The nanobody covers a mixed surface on its target, a DUF4440 domain-containing protein: a patch of strands bearing charged and aromatic side chains, bordered by helices and by loops rich in acidic residues.

Target sequence: MKISDEDFNELKDLEEKLWKAETRFDKNWMNKVLSSDFFEIGRSGKTYTREMTICCEPSEIPADLPLSNFKVSLIREDIAQVTYISSVNYQDGLEKGLRSSLWSKQSGEWKLEFHQGTPLYSAE

Starting nanobody: QVQLVESGGGLVRTGGSLRLSCAASGSIFSGDPKKWYRQAPGLQREWIATIDNDGNVRYASSVEGRFTGSRENEETVYLYLNNLEPEDTAVYYCEVVHGDFGISYWGQGTQVTVSS

Predicted starting complex, target first:
């Protein structure tokens, strides 16, 4: 099943906004984008509820954009799996991660159902 | 506002020991992993240990065998500094890793000074 260019670009824009402080910490925007049953598994392995994700204190998000290796797989016409590589420039170095997001289209709008980060560790 | 507090630094003689603590206040940080770093005068900040949400610990090679990390509870981790040497003199920082999307928070640091 092949995704349309319009949906691909919309999902890419939405996913990248999660990595921008101005949208990530905008509670109104997050409430529109996150599904009611959203949860995430953080890069530490800890699970976070929708409320925990929305109610973070603002911080810098020093992520490289655009997201690398960005791919969309339609599982159903209205269900998309998004995968990519994240790169975050922390004060102590670059941290890369493998990311997976599950999006559903509800009443014509894409909503984030699930996100998981898997960190790429170095030996040091 | 995020409250992340390091404590337990101080002045100690060569061969001595200290216990550092890092506490992240607020229920939304419960069980989050914490990382320890240090920065000596004129040097770059150095990662030294990571304590995950289950209490498992990874160490930098420079401190392995001398430093021990542990999780006390959902809010607090410790770093035990043993067999301290003057080269361990630094400000020690804690970072709490919360959620995803590149979010983390830093404390102000605690000074460790090791005298000859």

Every structure and outcome here is computed, and none has been tested by experiment. Residues are numbered sequentially along each chain, not by an antibody scheme. Each step mutates the template, meaning the best binder so far.

## Step 1: Position 101

The first mutation is F to R at position 101, in CDR3, where the phenylalanine rests against the target's L18, W19 and H115. The swap is predicted to be tolerated, with no real gain, so the template stays. Arginine keeps those contacts, adding a salt bridge to target E15 and hydrogen bonds to Y84 and H115. The cost of burying a charge may offset these bonds.

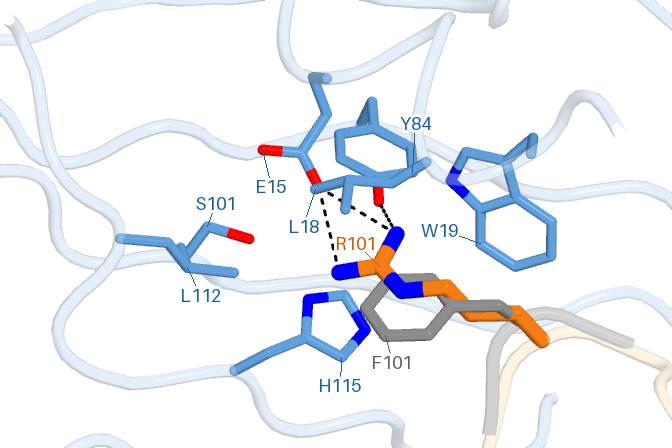
F to R at position 101 (old side chain gray, new orange), with target residues including E15, W19 and H115 in blue. Throughout, dashed lines are the polar contacts of just the one model drawn; the text follows the consensus of the predictions, so the two can differ.

## Step 2: Position 102

G to A at position 102 replaces a CDR3 glycine whose backbone hydrogen-bonds to target Y90. A weaker binder is expected. Alanine touches target V88 and Y90 but loses that bond, perhaps because the loop needs glycine's flexibility.

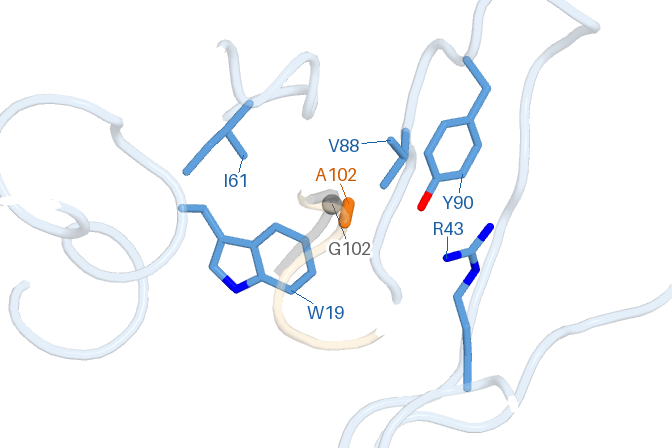
G to A at position 102, near target V88 and Y90.

## Step 3: Positions 32, 58 and 103

This step combines D to R at position 32, R to S at position 58 and I to L at position 103. The CDR1 aspartate bonds to target K46 and Y48, the CDR2 arginine has no steady partner, and the CDR3 isoleucine lies against target R24, F25 and I61.

The set is predicted to be severely damaging. No reliable binding arrangement emerges, so contacts cannot explain the result.

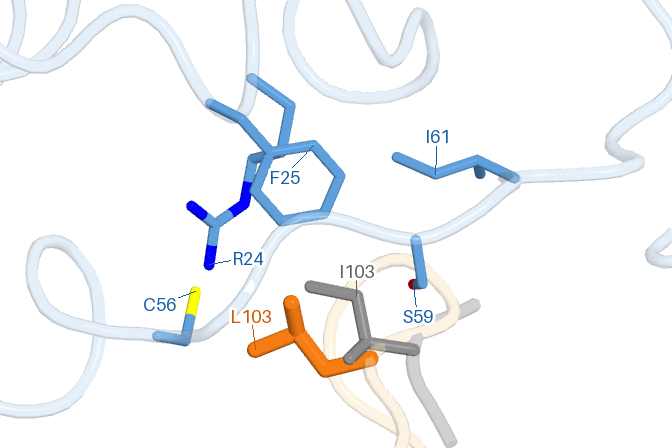
I to L at position 103, near target R24, F25 and I61.

## Step 4: Position 32

D to I at position 32 changes only the aspartate, which forms a salt bridge with target K46 and a hydrogen bond with Y48. This variant is expected to be a weaker binder. Isoleucine leans on K46 but can make neither polar interaction, the likely cost.

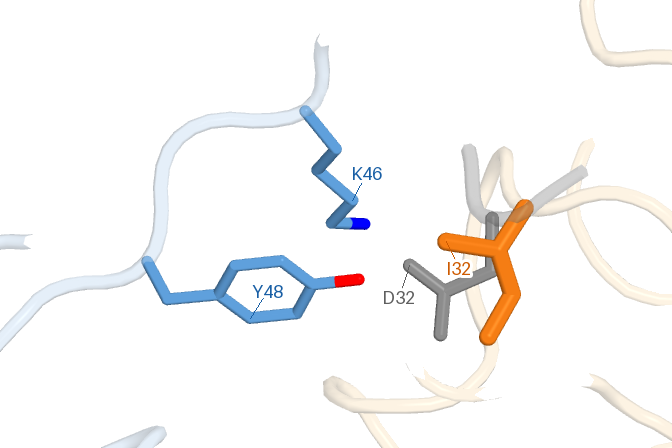
D to I at position 32, beside target K46 and Y48.

## Step 5: Positions 32, 98 and 102

D to M at position 32 joins H to L at position 98 and G to W at position 102. On the target, the aspartate engages K46 and Y48, the CDR3 histidine Y48 and C56, and the glycine Y90.

Together they are predicted to be damaging. Tryptophan reaches a broad hydrophobic patch including target W19, F25 and I61, but the binder shifts and its G99 loses a backbone bond to target Y48. The extra packing may not repay that disruption.

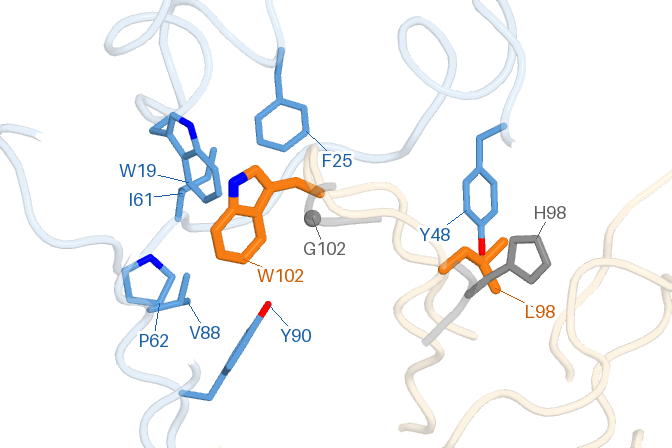
G to W at position 102 and H to L at position 98, near target W19, F25 and Y48, with the old binder overlaid on the new pose.

## Step 6: Positions 97, 101 and 104

CDR3 receives V to R at position 97, F to R at position 101 and S to V at position 104. The old valine and serine only graze the target, while the phenylalanine meets its L18, W19 and H115.

The combination is predicted to be advantageous and becomes the template. Binder R97 pairs with target D92, and binder R101 with target E15 and E40. The new valine sits against target P62 and Y90, its backbone bonding to S59 and E60. Since R101 alone made little difference, the other mutations probably contribute, though neither is isolated.

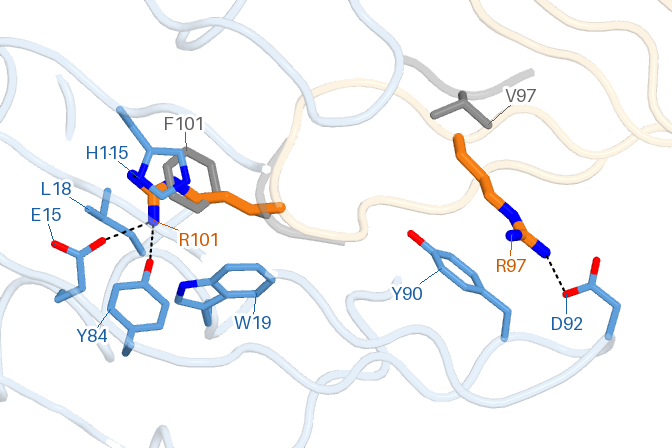
F to R at position 101 and V to R at position 97, near target E15, Y90 and D92.

## Step 7: Position 102

Next comes G to D at position 102, where glycine now only skims target residues such as W19, I61 and Y90. The prediction is a weaker binder. Aspartate forms salt bridges with target R43 and R99, while binder R101 loses its bridge to target E40. As with alanine, giving up glycine may strain the loop.

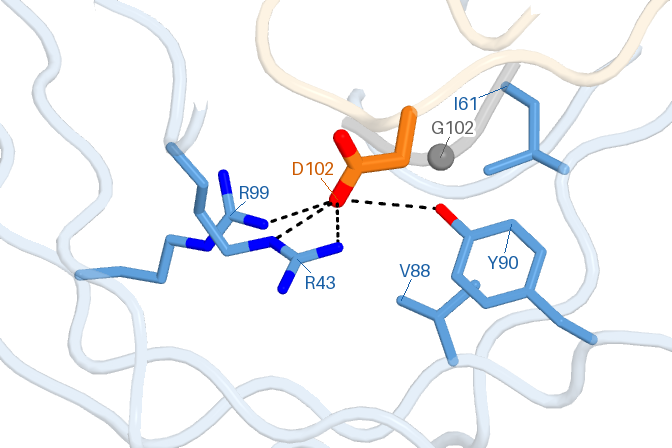
G to D at position 102, near target R43, Y90 and R99.

## Step 8: Position 35

K to Q at position 35 removes a CDR1 lysine paired with target D92. The mutation is predicted to be tolerated, leaving the template unchanged. Glutamine finds no lasting contact, but binder R97 also pairs with D92, which may make the lysine dispensable.

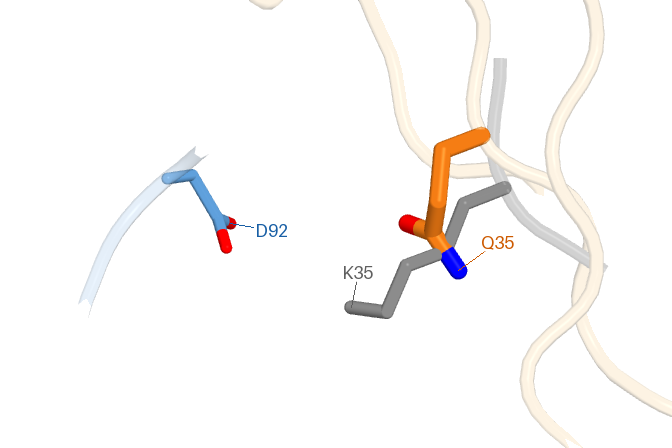
K to Q at position 35, with target D92.

## Step 9: Position 98

H to Y at position 98 replaces a ring that rests on target Y48. The result is expected to be a stronger binder and is carried forward. Tyrosine keeps Y48, reaches target C56 and hydrogen-bonds to the backbone of M52. Its longer reach and terminal hydroxyl seem to suit this site.

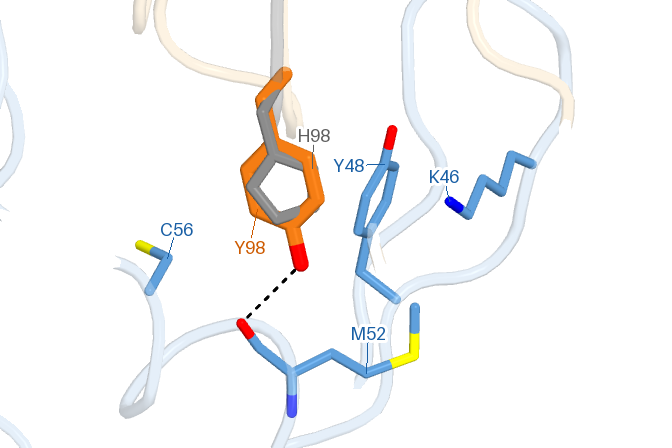
H to Y at position 98, near target Y48, M52 and C56.

## Step 10: Positions 103 and 105

I to Y at position 103 comes with Y to W at position 105, both in CDR3. The isoleucine contacts target F25 and I61; the old tyrosine lies along target E57 and S59, bonding to the E57 backbone.

This pair is predicted to be very damaging. The new tyrosine gains a hydrogen bond to target R24, but tryptophan loses the backbone bond. That loss or the added bulk could be responsible.

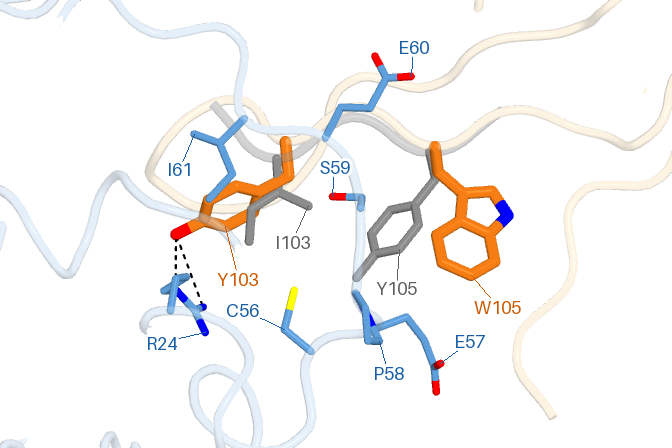
I to Y at position 103 and Y to W at position 105, near target R24, E57 and I61.

## Step 11: Positions 99 and 102

Here the mutations are G to I at position 99 and G to W at position 102. The first glycine's backbone bonds to target Y48, while the second makes only glancing contact.

A much weaker binder is expected. Isoleucine meets target R43 and S44, and tryptophan the patch around W19, but the binder shifts and CDR1 loses bonds to target K46. The loop probably cannot house this bulk in its original position.

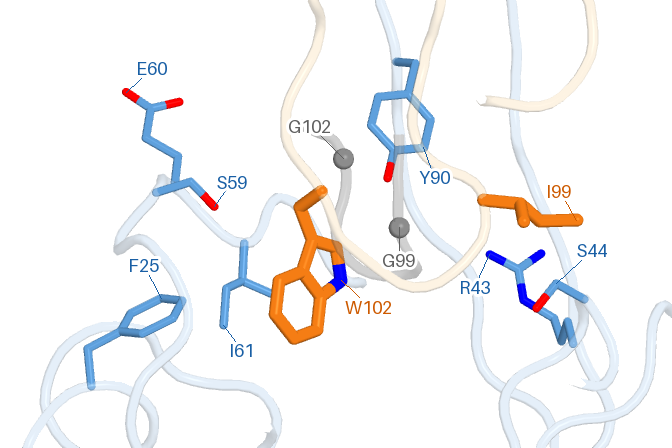
G to W at position 102 and G to I at position 99, near target F25, R43 and S44, with the old binder overlaid on the new pose.

## Step 12: Positions 32 and 100

D to L at position 32 accompanies D to T at position 100. The first aspartate bonds to target K46 and Y48. The second, in CDR3, bonds to target R99 and H115 and sits near the acidic E40.

Predicted to be advantageous, both mutations enter the template. Leucine simply touches K46, while threonine hydrogen-bonds to E40 and nestles against target G42 and Y48. Relief of charge repulsion is a plausible reason, particularly as isoleucine at 32 was unfavorable, but threonine is not tested alone.

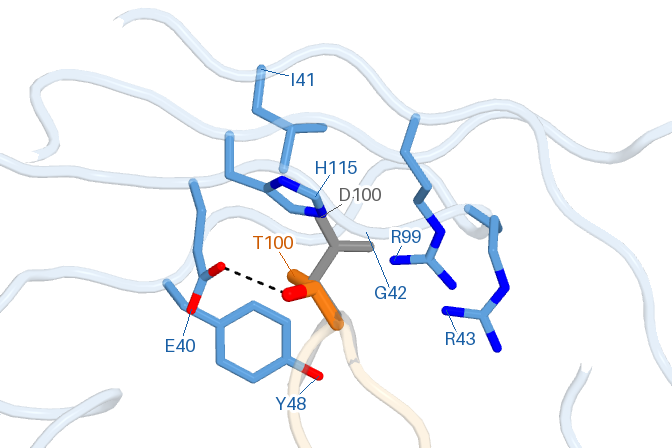
D to T at position 100, near target E40, G42 and R99.

## Step 13: Positions 101 and 104

This step makes R to Y at position 101 and V to R at position 104. The old arginine bonds to target E15, Y84 and H115, and the valine's backbone to target S59 and E60.

The design is expected to be a far weaker binder. Tyrosine retains the packing but loses the E15 bridge. The new arginine pairs with target D92 and gives up both backbone bonds, possibly a poor trade.

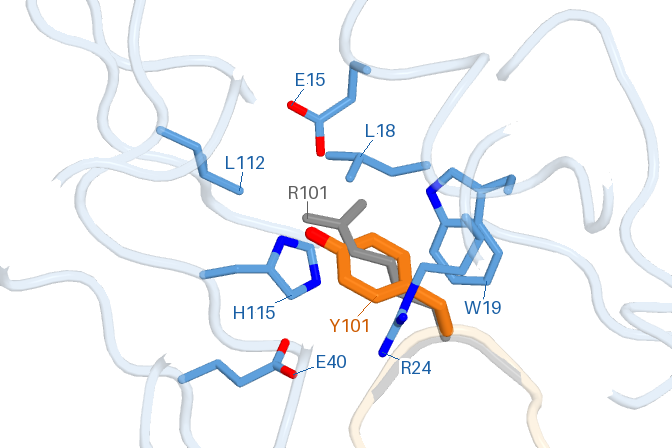
R to Y at position 101, near target E15, W19 and H115.

## Step 14: Position 98

Y to L at position 98 replaces the ring spanning target Y48, M52 and C56. The change is predicted to be damaging. Leucine hardly reaches Y48 or C56 and lacks the hydrogen bond to M52, suggesting that hydrophobicity alone is not enough.

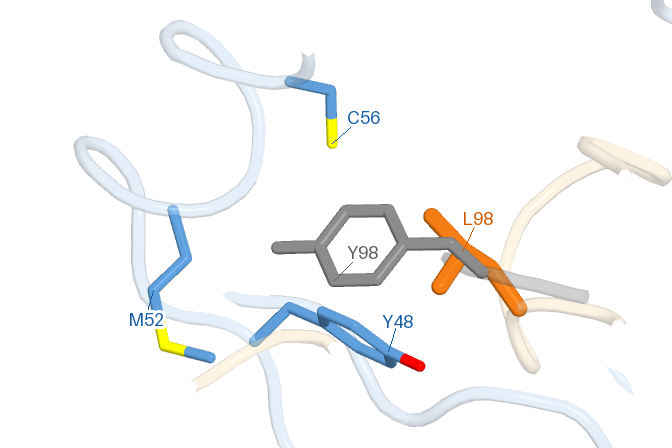
Y to L at position 98, near target Y48, M52 and C56.

## Step 15: Positions 97, 100 and 104

R to L at position 97, T to A at position 100 and V to G at position 104 arrive together. On the target, the arginine pairs with D92, the threonine bonds to E40, and the valine covers E60, P62 and Y90.

Expected binding is much weaker. Leucine keeps Y90 without the salt bridge, alanine touches E40 without the hydrogen bond, and glycine retains only a backbone bond to target S59. These losses probably add up.

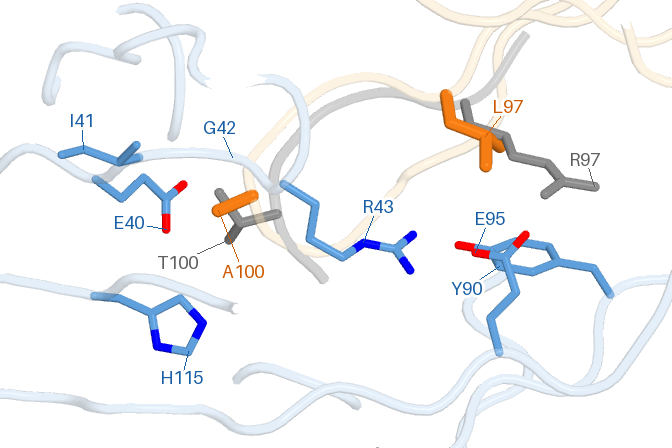
T to A at position 100 and R to L at position 97, near target E40, R43 and Y90.

## Step 16: Positions 99, 103 and 104

The mutations are G to W at position 99, I to E at position 103 and V to H at position 104. The glycine bonds to target Y48, the isoleucine contacts F25 and I61, and the valine lies along the loop around E60.

They are predicted to be highly damaging. Tryptophan spreads over target Y48 and M52, and glutamate pairs with target R24, but the I61 contact disappears, as do the original backbone bonds to Y48 and E60. The new contacts may come at the expense of CDR3's overall fit.

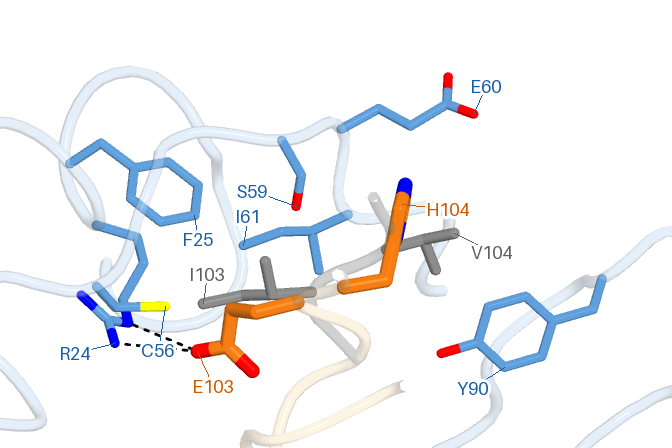
I to E at position 103 and V to H at position 104, near target R24, F25 and E60.

## Step 17: Positions 100 and 101

T to S at position 100 and R to Y at position 101 alter the partners of target E40 and E15, respectively. The pair is predicted to be tolerated but is not kept. Serine still hydrogen-bonds to E40, and tyrosine bonds to target E15 and H115. This hints that position 104 drove the loss in step 13.

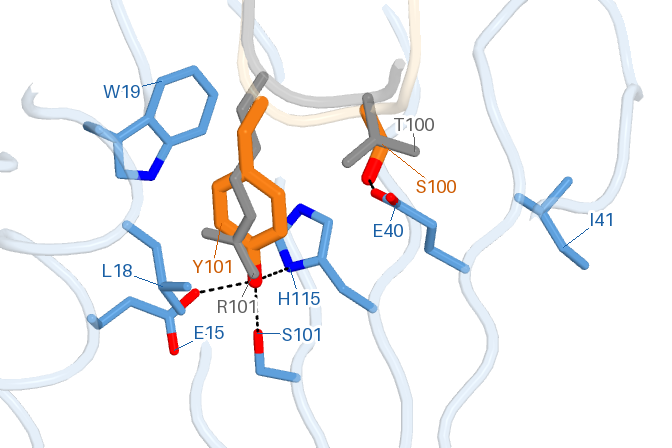
R to Y at position 101 and T to S at position 100, near target E15, E40 and H115.

## Step 18: Position 98

Y to K at position 98 replaces the tyrosine contacting target Y48, M52 and C56. A far weaker binder is expected. Lysine only brushes Y48, and its flexible, charged chain is likely a poor match for this largely nonpolar site.

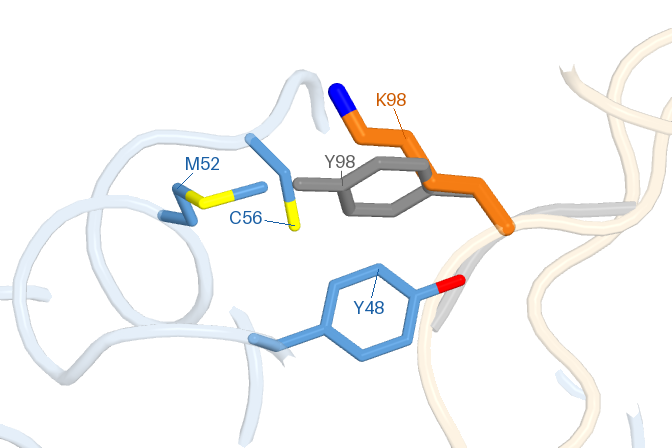
Y to K at position 98, near target Y48, M52 and C56.

## What the target wants

The best design is the template from step 12, expected to be a far stronger binder than the start. Its new residues are L32, R97, Y98, T100, R101 and V104.

Final sequence: QVQLVESGGGLVRTGGSLRLSCAASGSIFSGLPKKWYRQAPGLQREWIATIDNDGNVRYASSVEGRFTGSRENEETVYLYLNNLEPEDTAVYYCEVRYGTRGIVYWGQGTQVTVSS

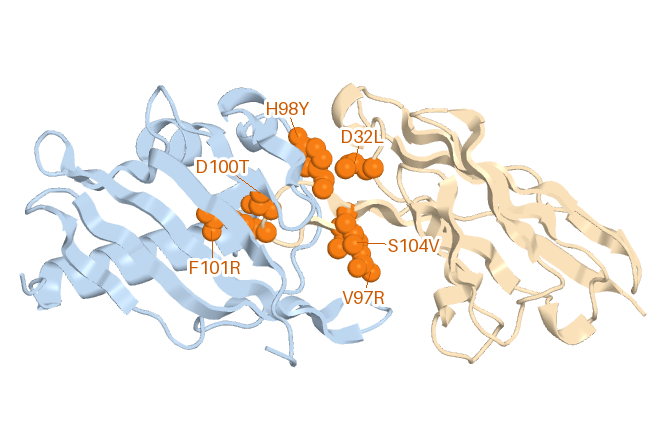
The final complex, with the target pale blue, the binder pale orange and the mutated side chains as orange spheres.

The predictions favor an interface carried by CDR3. The clearest preference is tyrosine at binder position 98, against target Y48, M52 and C56. Position 100 suits a small, neutral hydroxyl side chain beside target E40. Position 101 accepts arginine or an aromatic ring covering target L18, W19 and H115. Evidence from combined mutations also favors arginine at 97 facing target D92, isoleucine at 103 on target F25 and I61, and valine at 104 with tyrosine at 105 along the target's E57 to P62 loop.

The predictions disfavor replacing glycine at 102, putting leucine or lysine at 98, swapping aspartate for isoleucine at 32, and combinations that add bulk at 99. Extra salt bridges or larger side chains seem to offer little when they disturb the backbone hydrogen bonds that seat CDR3.